Student: What is the target here, and what do we start from? I have two sequences.
The target: MNIADLLKQYADSPTDTQADFDAVAKAVPPSVLGDGIADAMRSDKTPPFANMVGSLFGGSDPQQRAGLLSQLIRAAGPAILSSIGGGALGRIVQGLQAKDGAGQPEVSPADAAQVTPDELKEISATAEKQDPGIFDKIGAYYAQHPEVVKVLGGAALAIALGRMANRTPR
The starting binder: PSEFERLRRRRRRRARRAYRIVERVYRQVRRRYPSRELDRRYRELRRLVRSGEDPGEALAAAFSLFERLAAKLEAIERNQ

The two are predicted to dock like this:
């Protein structure tokens, strides 16, 4: 058996996991799906959190990107300003602080569209450091968008699926 | 058996299948490109598959290790 045949056999395994994930995600409450996604993001067998956020952002529509970025800004707080220079993210964060609003920060889809991959990586890393609950918040958010979750790849889906299946009643 | 129990059994079988493929690739790659990290990940994968207690972790370990091996495997193919 040559190496090309081995690669072909392996490629079918991630597809099987994706199909199983799809079936279970439709059958469980959104809270169970959200917990599974969060556990996948915490795993040492999945990519770094910042990379996974990048994948989610890339697979999301403009409204979803704005929502994701709003969650990250809330979790990172003002600490993000010490980590980045100017640019779209800095302007967005300063604009939200200048409003001094009583509500939570909300990013517009137009503003989210201008954030660069490097800025997204930096705010993701800052949010992870500042708010241990960010994994659960992102999980709950994308529990409403299971098609987007599949961009995280086979390792993430396998863990999320396992966590959802382990919470099944007898 | 419940749908989730059938899923768990299916996932164990898939984890064992994935392990057999990854083991063969790992043995080819480590001869050319030895790595303590790859060895550690391989031992963890083997442990997870043999225990059978958490097929989700076993599958994730297999997928993660295979992705780490893939570029090196293609380099071996180019040099043959």
């Amino acid at each position: 058996m040559n190496i090309a045949d081995l690669l072909k056999q392996y490629a079918d395994s991630p597809t099987d996991t994706q199909a199983d994930f799809d079936a279970v995600a439709k059958a469980v409450p959104p809270s169970v799906l959200g917990d599974g996604i969060a556990d996948a993001m915490r795993s040492d067998k999945t990519p770094p959190f910042a990379n996974m956020v990048g994948s989610l952002f890339g697979g999301s529509d403009p409204q979803q990107r704005a929502g994701l970025l709003s969650q990250l800004i809330r979790a990172a707080g003002p600490a993000i300003l010490s980590s980045i220079g100017g640019g779209a993210l800095g302007r967005i964060v300063q604009g939200l602080q200048a409003k001094d609003g009583a509500g939570q920060p909300e990013v517009s889809p137009a503003d989210a569209a201008q954030v660069t991959p490097d800025e997204l990586k930096e705010i993701s890393a800052t949010a992870e450091k500042q708010d241990p609950g960010i994994f659960d918040k992102i999980g709950a958010y994308y529990a409403q968008h299971p098609e987007v979750v599949k961009v995280l790849g086979g390792a993430a889906l396998a863990i999320a699926l396992g966590r959802m299946a382990n919470r099944t009643p007898r | 058996p419940s749908e989730f129990e059938r899923l768990r059994r299916r996932r164990r079988r898939r984890a064992r299948r994935a392990y057999r493929i990854v083991e063969r690739v790992y043995r080819q790659v480590r001869r050319r490109y030895p790595s303590r990290e790859l060895d550690r990940r391989y031992r963890e994968l083997r442990r997870l598959v043999r225990s059978g207690e958490d097929p989700g972790e076993a599958l994730a370990a297999a997928f993660s290790l295979f992705e780490r091996l893939a570029a090196k495997l293609e380099a071996i193919e180019r040099n043959q």

Tutor: The target is a DUF937 domain-containing protein from Burkholderiales, and the binder is an 80-residue minibinder. Everything we discuss, structures and binding outcomes alike, is computed; nothing has been measured.

Student: What does the site look like?

Tutor: It is mostly helical. Target residues Ile3, Leu6, Leu7 and Tyr10 offer a greasy, partly aromatic surface, continued by Ala155, Ala158, Ile159, Leu161 and Ala165. Charge sits around it: Asp16, Asp20 and Asp44 are acidic, Lys45 and Arg163 basic. The binder's helices 1 and 3 make most of the contacts. The starting design is our first reference.

Student: Would the Q28M variant be predicted to improve on it?

Tutor: Yes, an improvement is predicted, so it becomes the reference. Position 28 is on helix 1, where both the old Gln and the new Met pack on the target's Ile3. Probably the nonpolar side chain simply suits that greasy neighbor better.

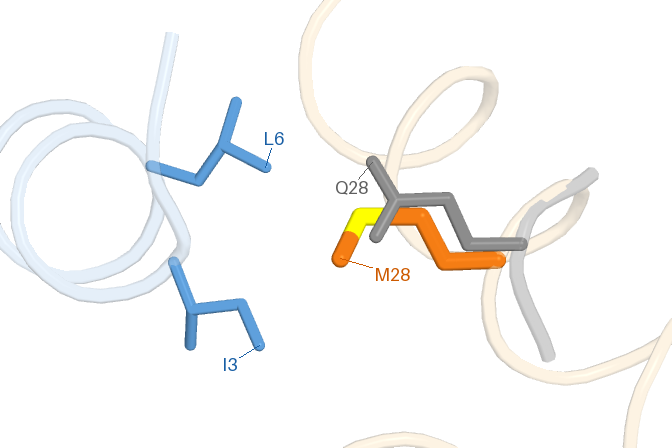
Q28M on the binder, with the old side chain in gray, the new one in orange and the target's Ile3 and Leu6 in blue. The close-ups each come from a single predicted structure, whose polar contacts are dashed; the text goes by what most predictions agree on, which may be fewer bonds.

Student: R11M/E74L: keep or toss, binding-wise?

Tutor: Keep; the predicted gain is large, and this variant is the new reference. Arg11, on helix 1, packs on the target's Leu161 and hydrogen-bonds to the backbone of Ala158. Met11 gives up that bond but still packs on Leu161, a natural match for an uncharged side chain. Residue 74, on helix 3, has no steady target contact before or after. The edits come together, so the gain can't be assigned to either.

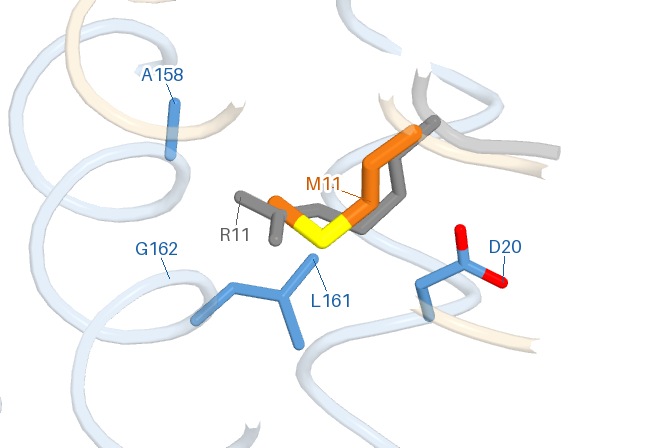
R11M on the binder, with the target's Asp20, Ala158, Leu161 and Gly162.

Student: Does R14H/E57D/F63Y strengthen or weaken the complex?

Tutor: Neither, according to the prediction; the reference stays. On helix 1, Arg14 has a salt bridge with the target's Asp20, which His14 loses while gaining a hydrogen bond to Ser13. On helix 3, Asp57 swaps Glu57's salt bridge with Lys45 for one with Arg163. Tyr63 keeps most of Phe63's packing, including Tyr10 and Pro14, and adds hydrogen bonds to Ser13 and Thr17. Perhaps these gains and losses offset each other.

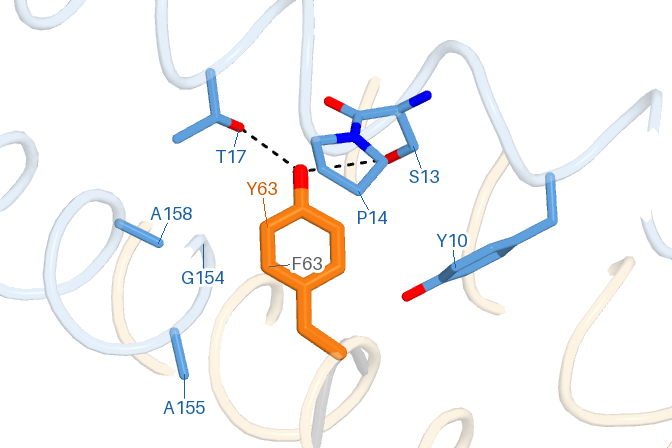
F63Y on the binder, with the target's Tyr10, Ser13, Pro14, Thr17, Gly154, Ala155 and Ala158.

Student: Next is V25L/E57S. Is that variant predicted to beat the reference?

Tutor: No, it comes out roughly equal, and the reference stands. Leu25, on helix 1, packs on the target's Leu6 just as Val25 does. Ser57 loses Glu57's salt bridge with Lys45, but also removes a negative charge sitting close to Asp44. Those two effects may cancel.

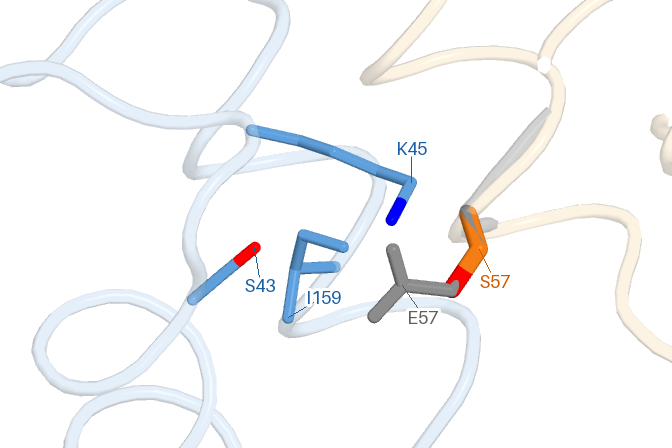
E57S on the binder, with the target's Ser43, Lys45 and Ile159.

Student: A18I on its own: keep or toss?

Tutor: Either; predicted binding is about unchanged, so the reference is kept. Ala18, on helix 1, only grazes the target's Ser13, whereas Ile18 packs on both Ser13 and Tyr10. Other contacts slip, though: Leu7 leaves Ala165 and Ile21 leaves Tyr10. The new packing may be paid for by those losses.

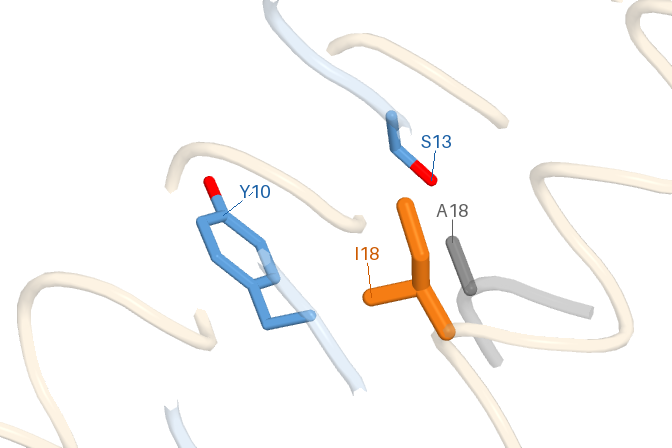
A18I on the binder, with the target's Tyr10 and Ser13.

Student: Does L59W strengthen or weaken things?

Tutor: It weakens the modelled complex, and the reference stays. Leu59, on helix 3, lightly contacts the target's Thr17 and Ala158. Trp59 packs on much more, including Ser13, Pro14 and Ala155, yet Phe63 loses its own packing on Ser13 and Pro14. The likely reason is bulk: the large ring seems to displace a good neighbor.

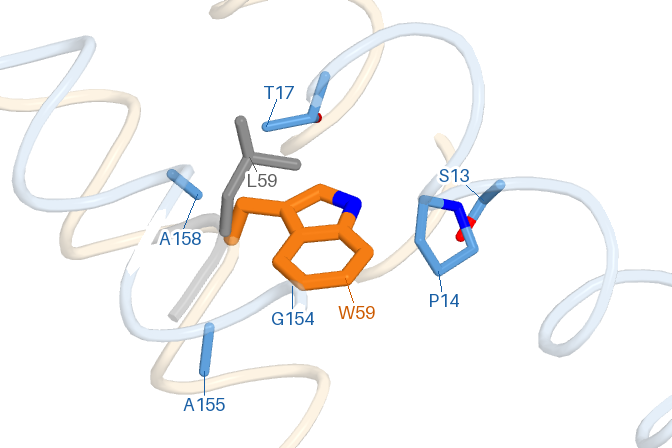
L59W on the binder, with the target's Ser13, Pro14, Thr17, Gly154, Ala155 and Ala158.

Student: Now A18I returns with company: A18I/I21L/R31A. Is an improvement predicted?

Tutor: Yes, a plain one, and this variant becomes the reference. Ile18 again packs on the target's Tyr10 and Ser13. Leu21, on the same helix, holds Gln9 and Tyr10 as Ile21 does and also packs on Leu6. Residue 31 has no steady target contact either way. A18I alone is predicted neutral, so the gain may lie in the other edits or in the combination; the data don't separate them.

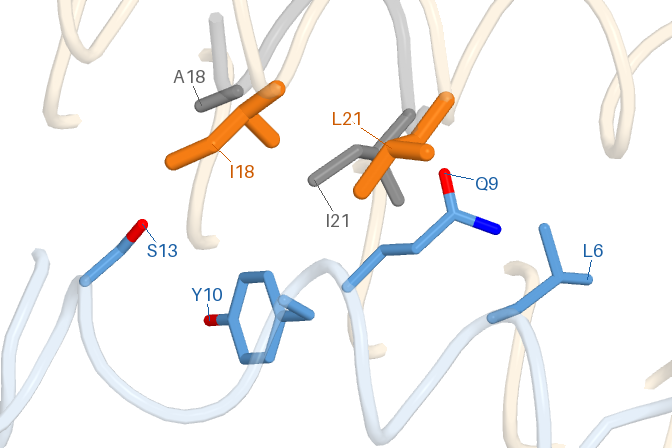
A18I and I21L on the binder, with the target's Leu6, Gln9, Tyr10 and Ser13.

Student: What about L21N: keep or toss?

Tutor: Toss; binding is predicted to worsen, so the reference holds. Leu21 packs on the target's Leu6, Gln9 and Tyr10, while Asn21 only brushes Gln9. Ile18 also loses Tyr10. This is a single edit, so the loss belongs to it, presumably because a short polar side chain can't replace greasy packing.

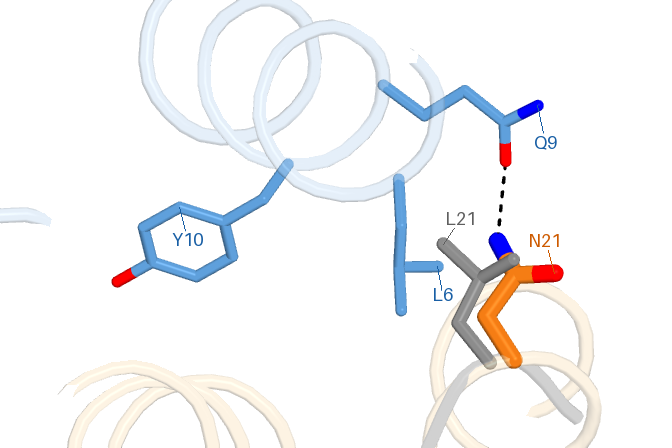
L21N on the binder, with the target's Leu6, Gln9 and Tyr10.

Student: Does R14Q/F63Y/E77L strengthen or weaken the complex?

Tutor: It is predicted to do neither, and the reference is unchanged. Gln14 loses Arg14's salt bridge with the target's Asp20 and its hydrogen bond to Thr17. Tyr63 again gains hydrogen bonds to Ser13 and Thr17. Leu77, at the end of helix 3, keeps packing on Ile3 but drops Glu77's hydrogen bond to that residue's backbone. The new polar contacts may make up for the lost ones.

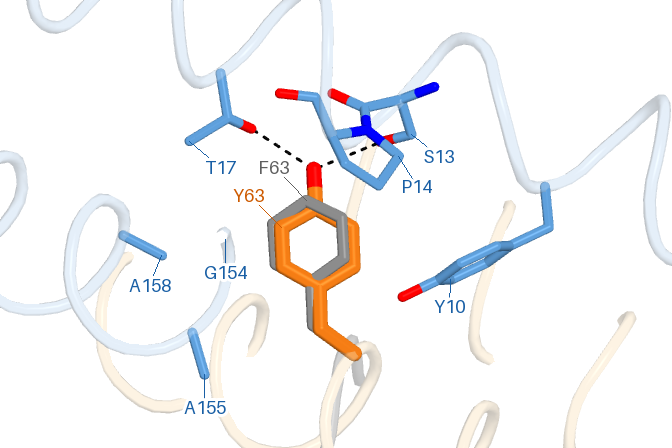
F63Y on the binder, with the target's Tyr10, Ser13, Pro14, Thr17, Gly154, Ala155 and Ala158.

Student: Is the L74F variant predicted to be better than the reference?

Tutor: No, roughly equal; the reference remains. In this reference Leu74, on helix 3, does pack on the target's Ile3, and Phe74 touches it only lightly. Both side chains are nonpolar, which may be why little changes.

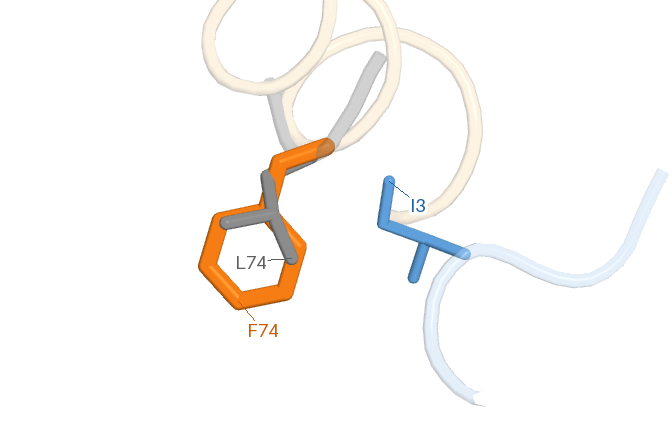
L74F on the binder, with the target's Ile3.

Student: L7F/R14Q/L21I: keep or toss?

Tutor: Toss; weaker binding is predicted, and the reference stays. Phe7, on helix 1, trades the target's Ala165 for Ala23 and Val24, still touching Asp20. Gln14 loses the salt bridge with Asp20, and Ile21 loses Leu6. Phe63 also loses Ser13 and Thr17. R14Q appears in a level variant too, so it need not be the culprit, but no single edit can be blamed.

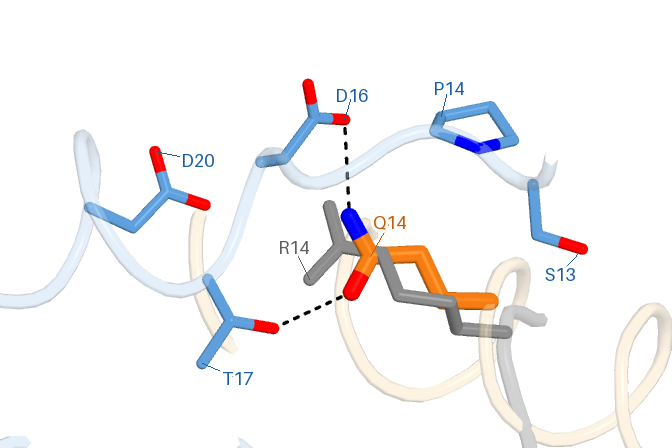
R14Q on the binder, with the target's Ser13, Pro14, Asp16, Thr17 and Asp20.

Student: And G56W/E57L: stronger or weaker?

Tutor: Weaker, by prediction; the reference holds. Gly56, on helix 3, barely meets the target, while Trp56 packs on Leu161, Gly162 and Ala165. Leu57 loses the salt bridge with Lys45. Phe4 leaves Val28, and Arg8 loses its hydrogen bond to the backbone of Ala165. Bulk at 56 may be crowding helix 1's contacts, though the two edits aren't separated.

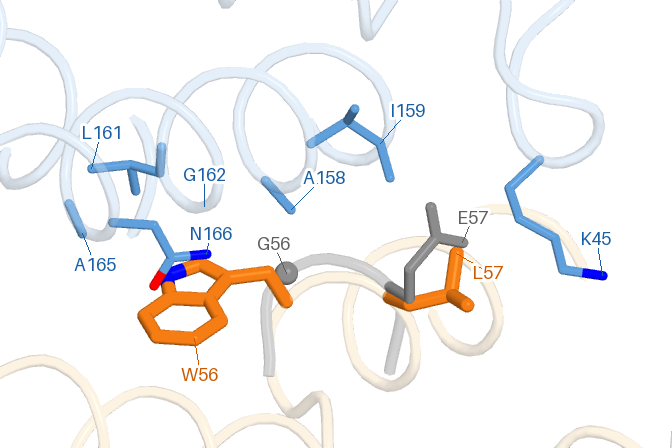
G56W and E57L on the binder, with the target's Lys45, Ala158, Ile159, Leu161, Gly162, Ala165 and Asn166.

Student: Would V25Y/G56R/E77V be predicted to improve on the reference?

Tutor: No, it is a large step backward, and the reference stays. Tyr25 keeps the target's Leu6 and adds a hydrogen bond to Gln9; Arg56 packs on Ile159 and Gly162; Val77 keeps Ile3 but loses the backbone hydrogen bond. Phe4 and Arg8 lose the same contacts as with Trp56. Still, the contacts don't account for so large a drop.

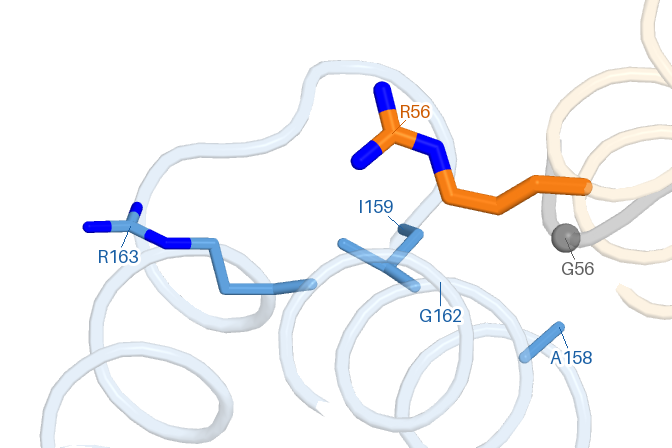
G56R on the binder, with the target's Ala158, Ile159, Gly162 and Arg163.

Student: F4L/M11R/M28Q: keep or toss?

Tutor: Toss; binding is predicted to be far worse, and the reference is kept. Leu4, on helix 1, holds the target's Ala165 but loses Val28 and Arg167. Arg11 regains its hydrogen bond to the backbone of Ala158 and still packs on Leu161. Gln28 merely grazes Met1 and Leu6. Less nonpolar surface is a plausible cause, shared among three edits.

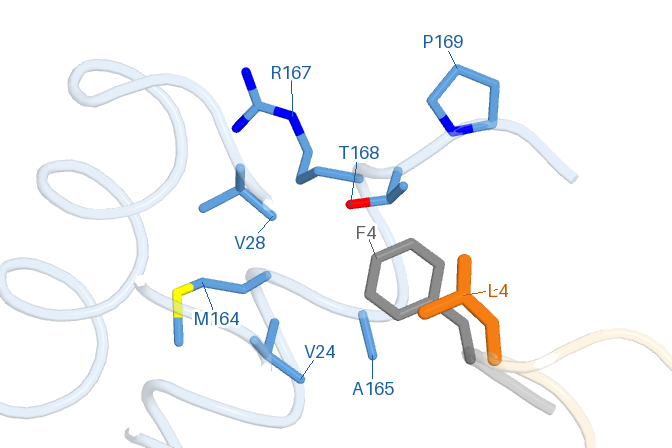
F4L on the binder, with the target's Val24, Val28, Met164, Ala165, Arg167, Thr168 and Pro169.

Student: Does P1S strengthen or weaken the complex?

Tutor: Neither, the prediction says; the reference stands. Pro1 lies in a loop with no steady target contact, and Ser1 only skims Arg170. A residue so little involved probably has little influence.

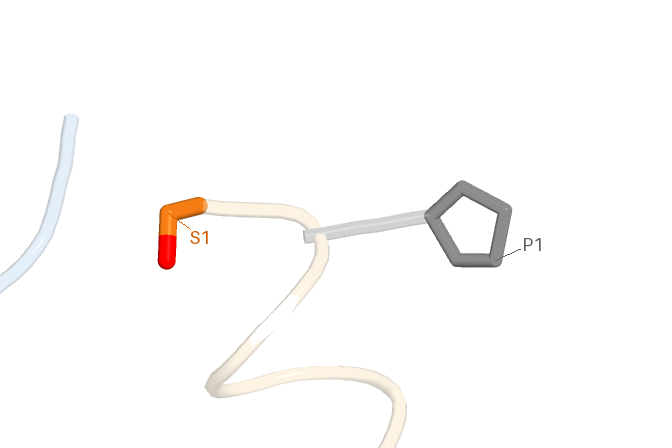
P1S on the binder, the old design laid onto the new pose, with no target residue close enough to be drawn.

Student: So which design finishes on top?

Tutor: The A18I/I21L/R31A variant, which also carries Q28M, R11M and E74L. It is predicted to bind far better than the starting design.
The final binder: PSEFERLRRRMRRRARRIYRLVERVYRMVRARYPSRELDRRYRELRRLVRSGEDPGEALAAAFSLFERLAAKLLAIERNQ

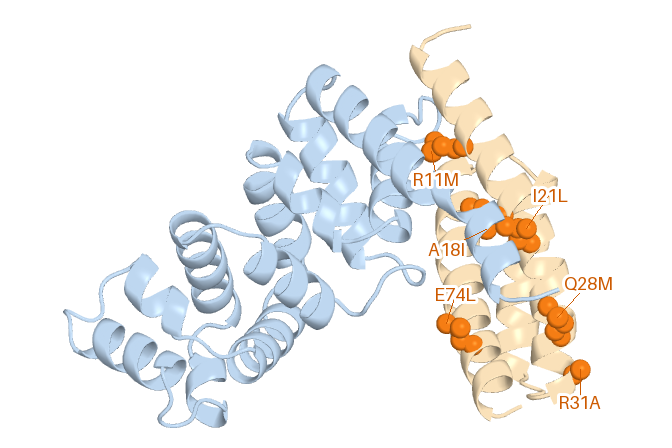
The whole final complex, target in pale blue and binder in pale orange, with side chains that differ from the start as orange spheres.

Student: What does this target want from a binder?

Tutor: The predictions favor a greasy face on helix 1. Position 21 wants an aliphatic side chain, with Leu favored and Asn to be avoided. Met beats Gln at 28 when tested alone. Met at 11, Phe at 4 and Leu at 7 look worth keeping, though their evidence comes from combined edits. Ile at 18 is acceptable.

On helix 3, position 63 wants an aromatic ring against Tyr10 and Pro14; Phe serves, and Tyr appears only in level variants. Position 74 takes Leu or Phe. Avoid Trp at 59, and be wary of replacing Gly56, since both variants that do so fall back, each with other edits.

Charge seems more negotiable. Arg14 faces Asp16 and Asp20, and Glu57 faces Lys45, yet substitutes at both appear in level variants as well as weaker ones. The broad lesson is to protect the nonpolar packing first, and not to assume that a bigger side chain with more contacts is predicted to bind better.